A nanobody against a Barstar family protein from Mycobacteriales

The nanobody covers a mostly helical surface of this Barstar family protein. A stretch rich in aspartate and glutamate lies beside small nonpolar side chains, and the neighbouring loops supply aromatic residues and an arginine.

Target sequence: MSALRARLQDTGYVVRDVRAAKMTTVAGVFDEFAAALQFPFYFGENKDAFDECLADLDDFVGLAFGYVVMVRDAELLLAAEPQQRVWFFDAMDCAARVWAARPTPIAFRVVLQGVPARIRQGFSGEDLPTLRLPS

Starting nanobody: QVQLVESGGGSVQAGGSLRLSCAASGVTVSEYRMGWFRQAPGKQREFVAAIFRGDGPAYYADSVKGRFTITRDNAKNTMYLQMDSLKPEDTAVYYCNARRIDRYAPYEDYWGQGTQVTVSS

In silico complex, binder last:
Amino acid sequence: MSALRARLQDTGYVVRDVRAAKMTTVAGVFDEFAAALQFPFYFGENKDAFDECLADLDDFVGLAFGYVVMVRDAELLLAAEPQQRVWFFDAMDCAARVWAARPTPIAFRVVLQGVPARIRQGFSGEDLPTLRLPS
Amino acid sequence: QVQLVESGGGSVQAGGSLRLSCAASGVTVSEYRMGWFRQAPGKQREFVAAIFRGDGPAYYADSVKGRFTITRDNAKNTMYLQMDSLKPEDTAVYYCNARRIDRYAPYEDYWGQGTQVTVSS
Repeated sequence: MSALRARLQDTGYVVRDVRAAKMTTVAGVFDEFAAALQFPFYFGENKDAFDECLADLDDFVGLAFGYVVMVRDAELLLAAEPQQRVWFFDAMDCAARVWAARPTPIAFRVVLQGVPARIRQGFSGEDLPTLRLPS
Repeated sequence: QVQLVESGGGSVQAGGSLRLSCAASGVTVSEYRMGWFRQAPGKQREFVAAIFRGDGPAYYADSVKGRFTITRDNAKNTMYLQMDSLKPEDTAVYYCNARRIDRYAPYEDYWGQGTQVTVSS
């Protein structure tokens, strides 16, 4: 993973870590993402505001060739609210779609670290653990 | 159909003021996150200021906080950027931007053509 981070940063990606241990609830997701991606301090802690901030990363962390969110200990993600995991991955898919729709497409990707094989099988139909470089 | 037209750019000496306007058509400015970006020659475009849709607050890049003020006039369907205490490093083309996101609809991201601001010492 550190070799992947170094390669991404060398190619002009913004790479940020989030700790699933701090994101066992939706409120924790909001707090951890706001810190990692520099959402404004008046960020309304709700799902609509979260979607908007993920679409405005160039306001906060600057324009990049791509954005990568590294989720450490991903098995803990929303462990206190597991029904919210669908919401989370829908939000990540929405962010990826938004950035890909730019005239010069920009990658938005989530890398799950420490995910057991069972959890990865639940996501195998999506390219979330696969990094895509900008074309 | 959608059109964002910037005006109010020009040349001014350091310490001076300018007011940029962004007149919108094909969109209602209160329904969008409205913002200003700028690009100096040979540099990447950078964020300046934005205002959340509806009655949401404005927010600013650190380099312009306290000097620039973004406002929205819904009756004129126009956004403004009041730029005070201008510095030579504010010299750039300033772009108006309108964004709206919906999880299940196409992303909307509209840009104006830009207006030149030149600040001489």

All structures and binding outcomes here come from computational prediction, and none is measured. Residues are numbered sequentially along each chain, without an antibody numbering scheme. Each design is made from and compared with the reference, the best design so far, which is initially the starting nanobody.

What follows from Y to W at position 59 in CDR2, where the tyrosine rests against target Y42, D59 and F60 and hydrogen bonds to that aspartate?

Prediction: Binding is greatly diminished, and no reliable bound arrangement emerges. The larger indole may fit poorly, and it lacks the tyrosine's hydroxyl.

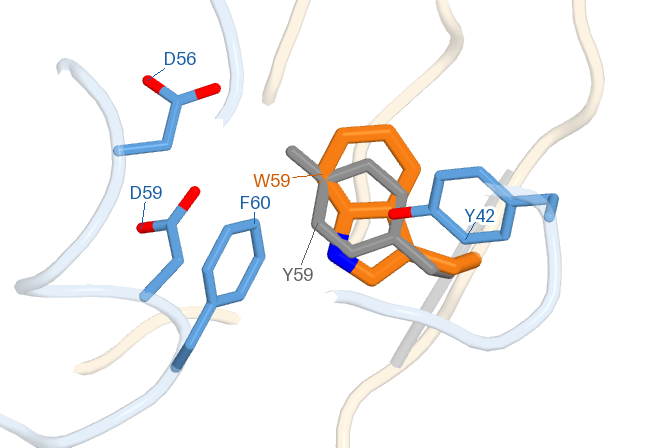
Y to W at position 59, with the old side chain in gray, the new one in orange and target Y42, D56, D59 and F60 in blue. Only one of the repeated predictions is pictured each time, with dashes for its possible hydrogen bonds; the discussion ignores those that don't recur across predictions.

What is the effect of D to S at position 109 in CDR3, where the aspartate forms a salt bridge with target R102?

Prediction: The substitution is expected to boost binding, and this design becomes the reference. The serine has no lasting target contact. Elsewhere, binder R53 and R99 gain salt bridges to target D48 and E52 respectively, and binder R103 meets target W87. Binder R33 loses its bridges to target D56 and D59, and binder F37 leaves target D58. Removing a negative charge may suit this acidic surface.

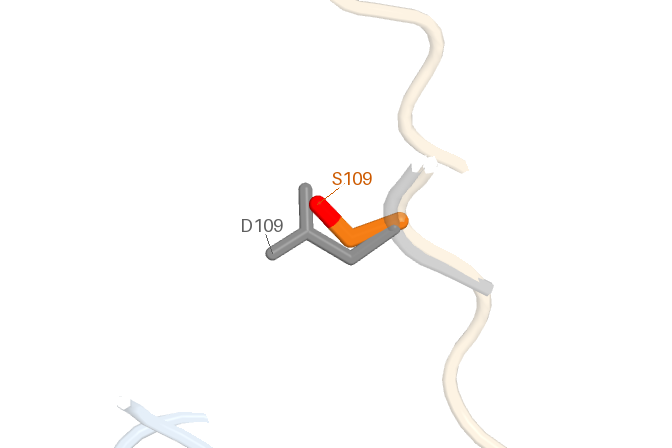
D to S at position 109, with no target residue near enough to be drawn.

How does the nanobody respond to I to F at position 101, a CDR3 site lying against target D51, E52 and V98?

Prediction: Modelled binding diminishes. The ring keeps those neighbours and adds target C94, but the nanobody shifts. Binder R33 regains its bridge to target D59, while the bridges to target D48 and E52 disappear. Accommodating the ring may cost more than it returns in this setting.

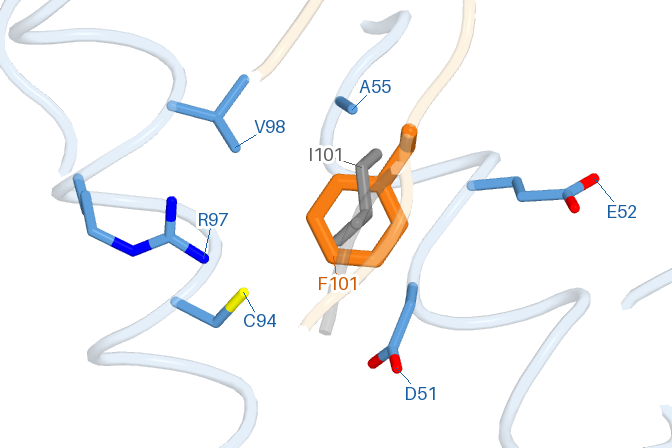
I to F at position 101, among target D51, E52, A55, C94, R97 and V98.

What happens with R to Y at position 33 and R to K at position 103 together? Binder R33, in CDR1, touches target E52. Binder R103, in CDR3, bridges to target D51, lies along target W87, D90, A91 and C94, and has a backbone hydrogen bond with target R97.

Prediction: The pair is predicted to diminish binding sharply, leaving no dependable model of the complex. Lost charge at position 33 or the shorter lysine at 103 could be responsible.

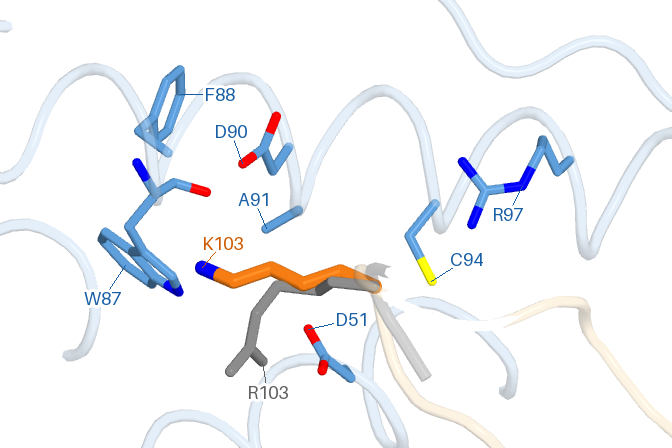
R to K at position 103, near target D51, W87, D90, A91, C94 and R97.

What comes of R to N at position 99 with D to I at position 102, both in CDR3? The arginine pairs with target E52 and D56, while the aspartate only grazes target C94 and R97.

Prediction: Computed binding falls steeply, and the nanobody's placement is uncertain. Losing the arginine's salt bridges is a plausible cause, although the two substitutions are not separated.

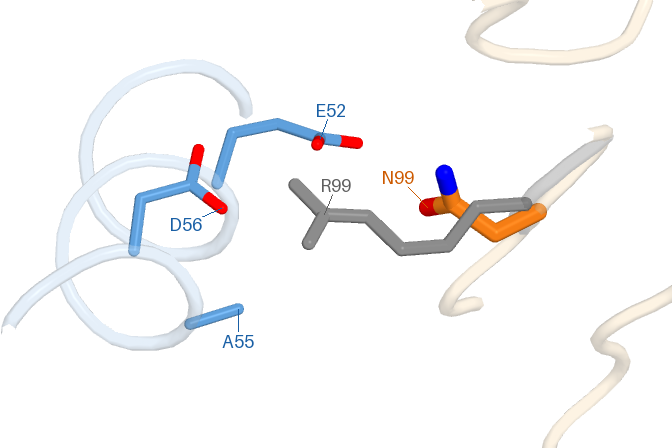
R to N at position 99, beside target E52, A55 and D56.

What does Y to I at position 59 do, given that the tyrosine in this reference leans on target Y42?

Prediction: It greatly diminishes modelled binding, with no trustworthy pose. A short, branched side chain probably cannot reproduce the fit of the flat ring.

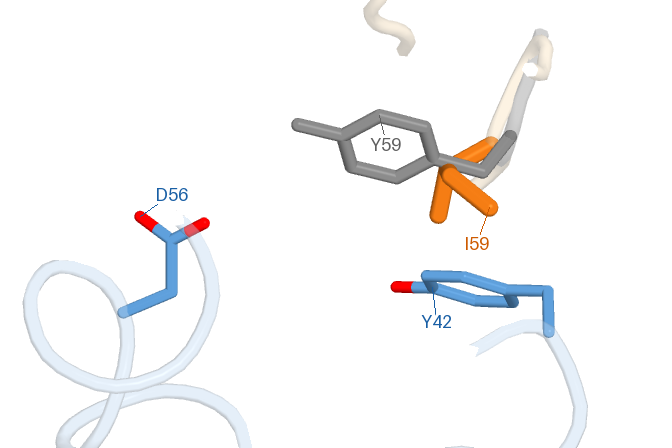
Y to I at position 59, with target Y42 and D56.

How does Y to L at position 107 fare, where the CDR3 tyrosine covers target V98 and A101?

Prediction: Binding is expected to diminish. Leucine only brushes target V98, and contacts gained elsewhere, including a bridge from binder R33 to target D56, do not compensate. The ring's reach seems useful on this nonpolar patch.

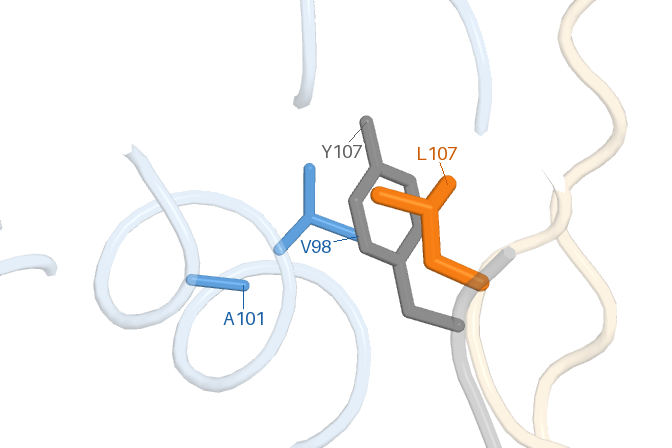
Y to L at position 107, next to target V98 and A101.

What results from R to Y at position 53 in CDR2 plus R to A at position 99? The first arginine pairs with target D48, the second with target E52 and D56.

Prediction: A large loss of binding is computed, and the complex cannot be placed reliably. Neither replacement can form a salt bridge, which likely matters against these acids, but each one's share is unknown.

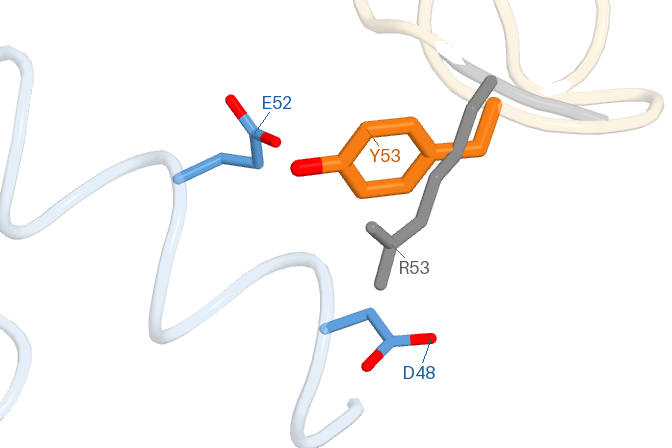
R to Y at position 53, with target D48 and E52.

What about F to R at position 52 in CDR2 combined with I to F at position 101? Binder F52 lies against target E52, and binder I101 against target D51, E52 and V98.

Prediction: The combination is predicted to boost binding, and both substitutions join S109 in the reference. The nanobody repositions, with its R52 bridging to target E52 and resting on target Y42, and its F101 adding target A55 and C94 to the isoleucine's contacts. Binder R33 and F47 return to target D59, and binder R53 switches from target D48 to E52, which binder R99 releases. Since F101 alone is unfavorable, the new arginine may supply the gain or enable a pose that suits the ring.

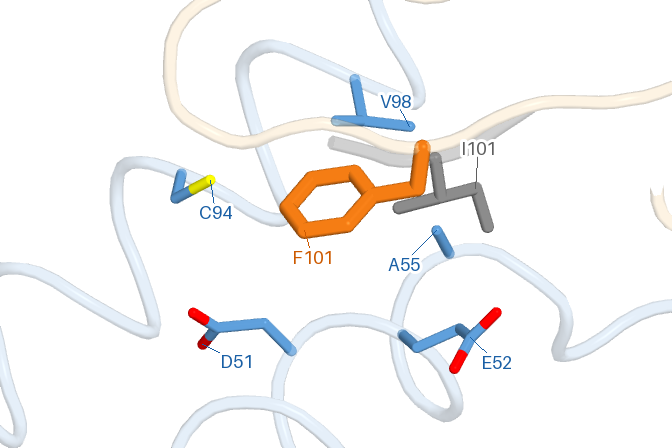
I to F at position 101, among target D51, E52, A55, C94 and V98.

What follows from A to S at position 50, a CDR2 site in only faint contact with target D59?

Prediction: Modelled binding is greatly diminished, and no convincing pose remains. The contacts do not explain so large an effect.

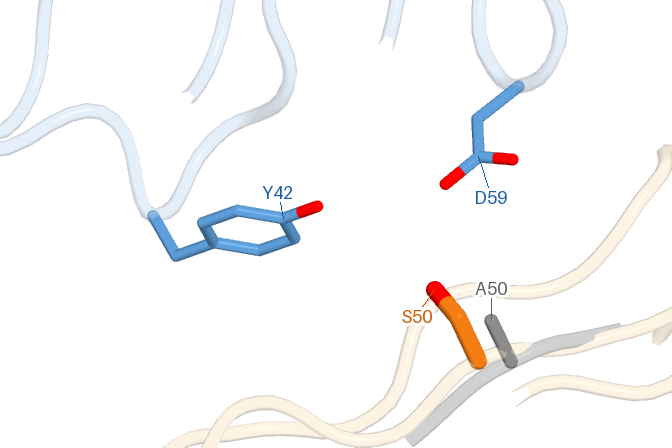
A to S at position 50, near target Y42 and D59.

How does Y to I at position 59 fare in the present reference, where the tyrosine touches target Y42, D59 and F60 and hydrogen bonds to the aspartate?

Prediction: It is expected to diminish binding. Isoleucine contacts target P40, F41, Y42 and F60 but makes no hydrogen bond. Nonpolar contact alone apparently cannot replace a ring bearing a hydroxyl.

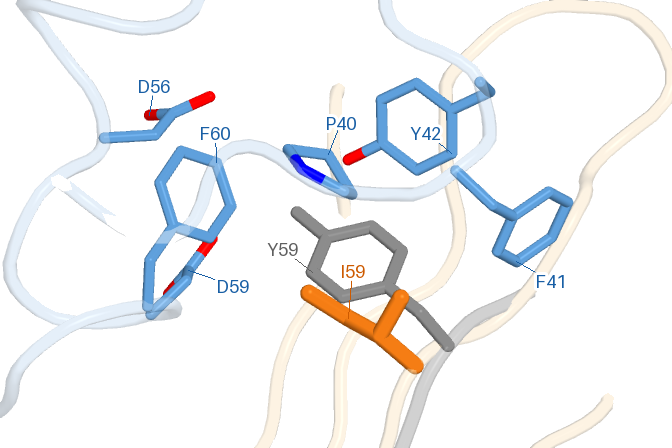
Y to I at position 59, with target P40, F41, Y42, D56, D59 and F60.

What is the effect of P to M at position 57, where the CDR2 proline sits against target F41 and Y42?

Prediction: Computed binding diminishes. Methionine touches the same residues, but binder R52 trades its salt bridge with target E52 for a hydrogen bond to the backbone of target Y42. Proline's rigidity may help position the loop.

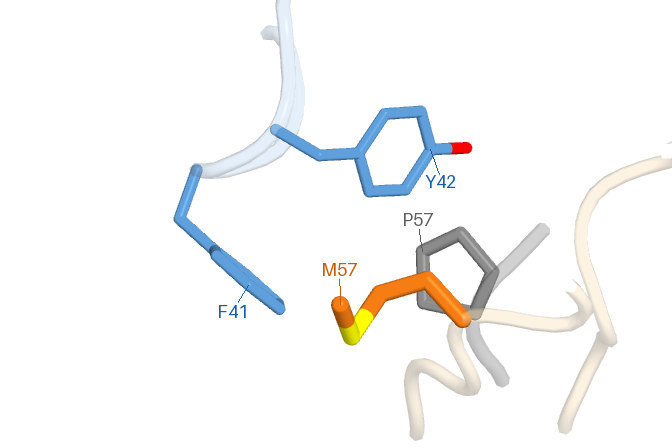
P to M at position 57, beside target F41 and Y42.

What happens with R to S at position 99, where the arginine now bridges to target D56, D58 and D59 while lying near the like charge of target R102?

Prediction: The substitution is predicted to diminish binding severely. Serine scarcely reaches target D56, although binder R33 picks up a bridge to it. The original salt bridges seem to be worth much more than any relief from repulsion.

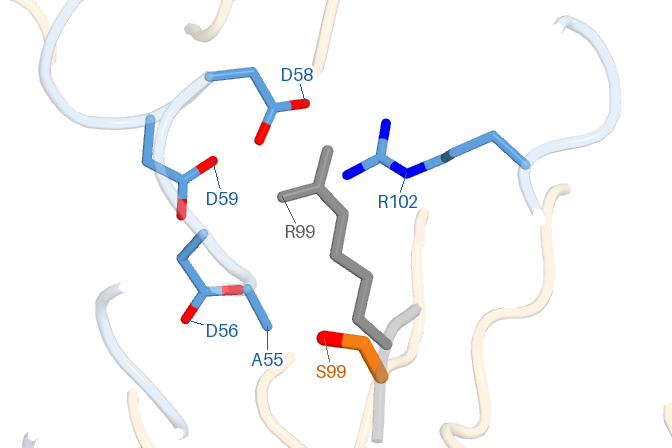
R to S at position 99, with target A55, D56, D58, D59 and R102.

What does R to L at position 52 do, where the arginine rests on target Y42 and pairs with target E52?

Prediction: It diminishes modelled binding. Leucine keeps the contact with target Y42 but loses the salt bridge, suggesting that charge contributes here.

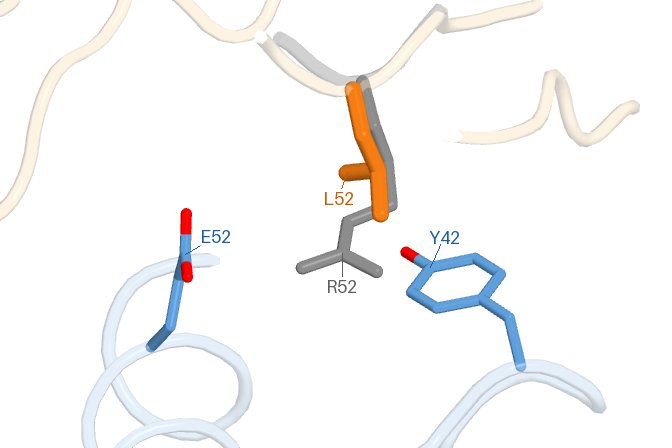
R to L at position 52, beside target Y42 and E52.

How does the nanobody respond to R to P at position 99, replacing the partner of target D56, D58 and D59?

Prediction: Binding is expected to drop greatly, with no well-defined complex. The missing salt bridges are again a likely cause, and proline may also distort the base of CDR3.

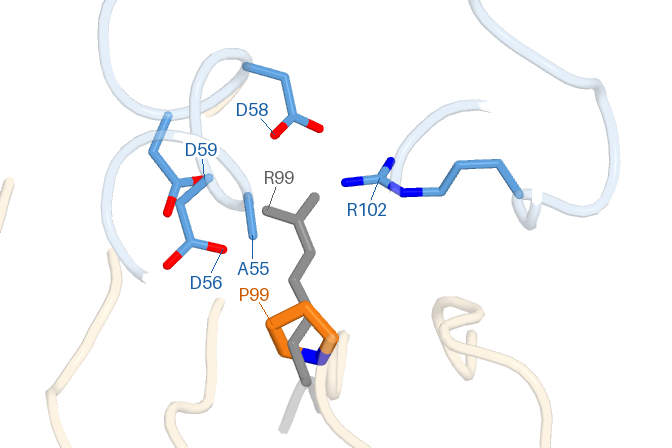
R to P at position 99, near target A55, D56, D58, D59 and R102.

What comes of R to K at position 52 with F to L at position 101? The arginine engages target Y42 and E52, and the phenylalanine spans target D51, E52, A55, C94 and V98.

Prediction: Together they strongly diminish computed binding and leave the pose unresolved. Charge and nonpolar character are conserved, so shape probably matters at one or both sites.

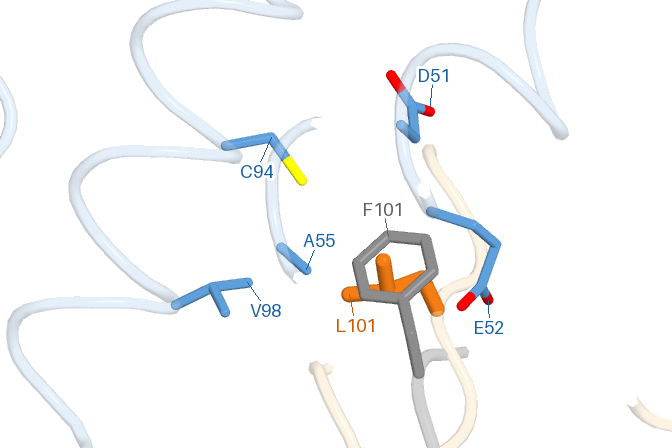
F to L at position 101, among target D51, E52, A55, C94 and V98.

What follows from R to N at position 53, where the arginine forms a salt bridge with target E52?

Prediction: The substitution is predicted to boost binding and is carried into the reference. Asparagine makes only glancing contact with target E52, so the contacts offer no direct explanation. Binder R52 already pairs with that glutamate, and an adjacent arginine may crowd or repel it.

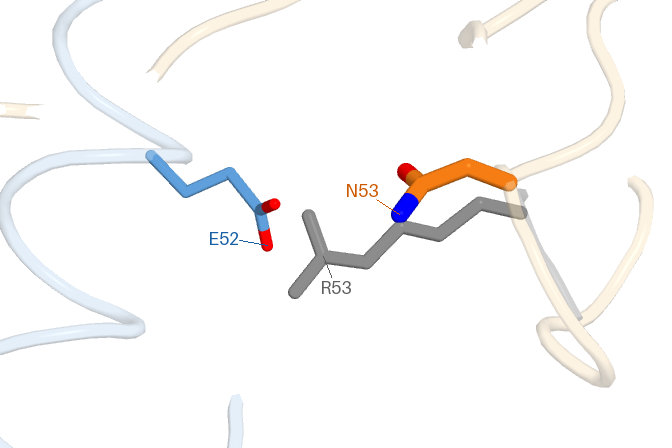
R to N at position 53, next to target E52.

What results from R to Y at position 33 with R to H at position 99? Binder R33 bridges to target D59, while binder R99 bridges to target D56, D58 and D59 and lies against target R102.

Prediction: Modelled binding diminishes greatly, and no credible pose is found. Tyrosine and a mostly neutral histidine probably leave the aspartates without charged partners, though neither substitution is isolated.

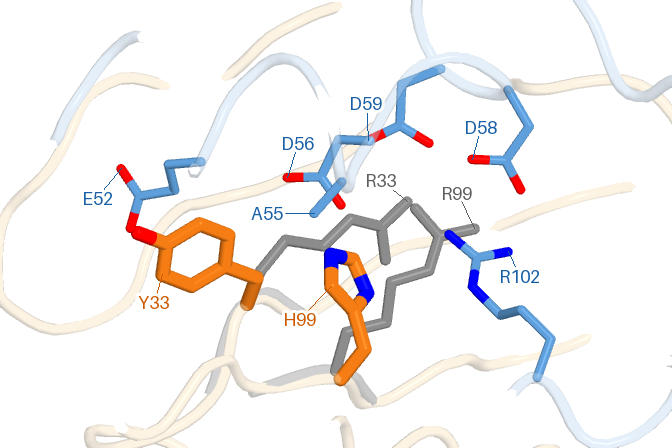
R to H at position 99 and R to Y at position 33, with target E52, A55, D56, D58, D59 and R102.

The best design overall carries F to R at position 52, R to N at position 53, I to F at position 101 and D to S at position 109. It is predicted to bind far better than the starting nanobody, and its interface is modelled with confidence.

Final nanobody: QVQLVESGGGSVQAGGSLRLSCAASGVTVSEYRMGWFRQAPGKQREFVAAIRNGDGPAYYADSVKGRFTITRDNAKNTMYLQMDSLKPEDTAVYYCNARRFDRYAPYESYWGQGTQVTVSS

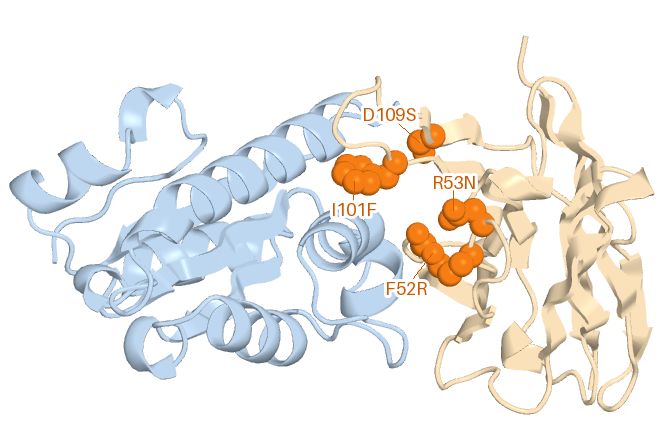
The whole final complex, with the target in pale blue, the binder in pale orange and the side chains that differ from the start as orange spheres.

Against this target, the predictions favor well-placed arginines facing the acids. Binder R99 meets target D56, D58 and D59, and binder R52 meets target E52 and D56. Binder R33 and R103 pair with target D59 and D51 respectively, although neither is substituted alone. Placement seems to count for more than total charge, since neutral asparagine is preferred to arginine at binder position 53 beside R52. At binder position 109, serine is preferred to aspartate.

Around these charges, the predictions favor rings: binder Y59 on target Y42, D59 and F60, binder P57 on target F41 and Y42, and binder Y107 on target V98, A101 and R102. Binder F101 lies across target A55, C94 and V98, but appears in a favored design only alongside R52. The changes to avoid in the binder are removing the arginine at 99, replacing the tyrosine at 59 with tryptophan or isoleucine, introducing leucine at 52 or 107, methionine at 57 or serine at 50, and combining lysine at 52 with leucine at 101.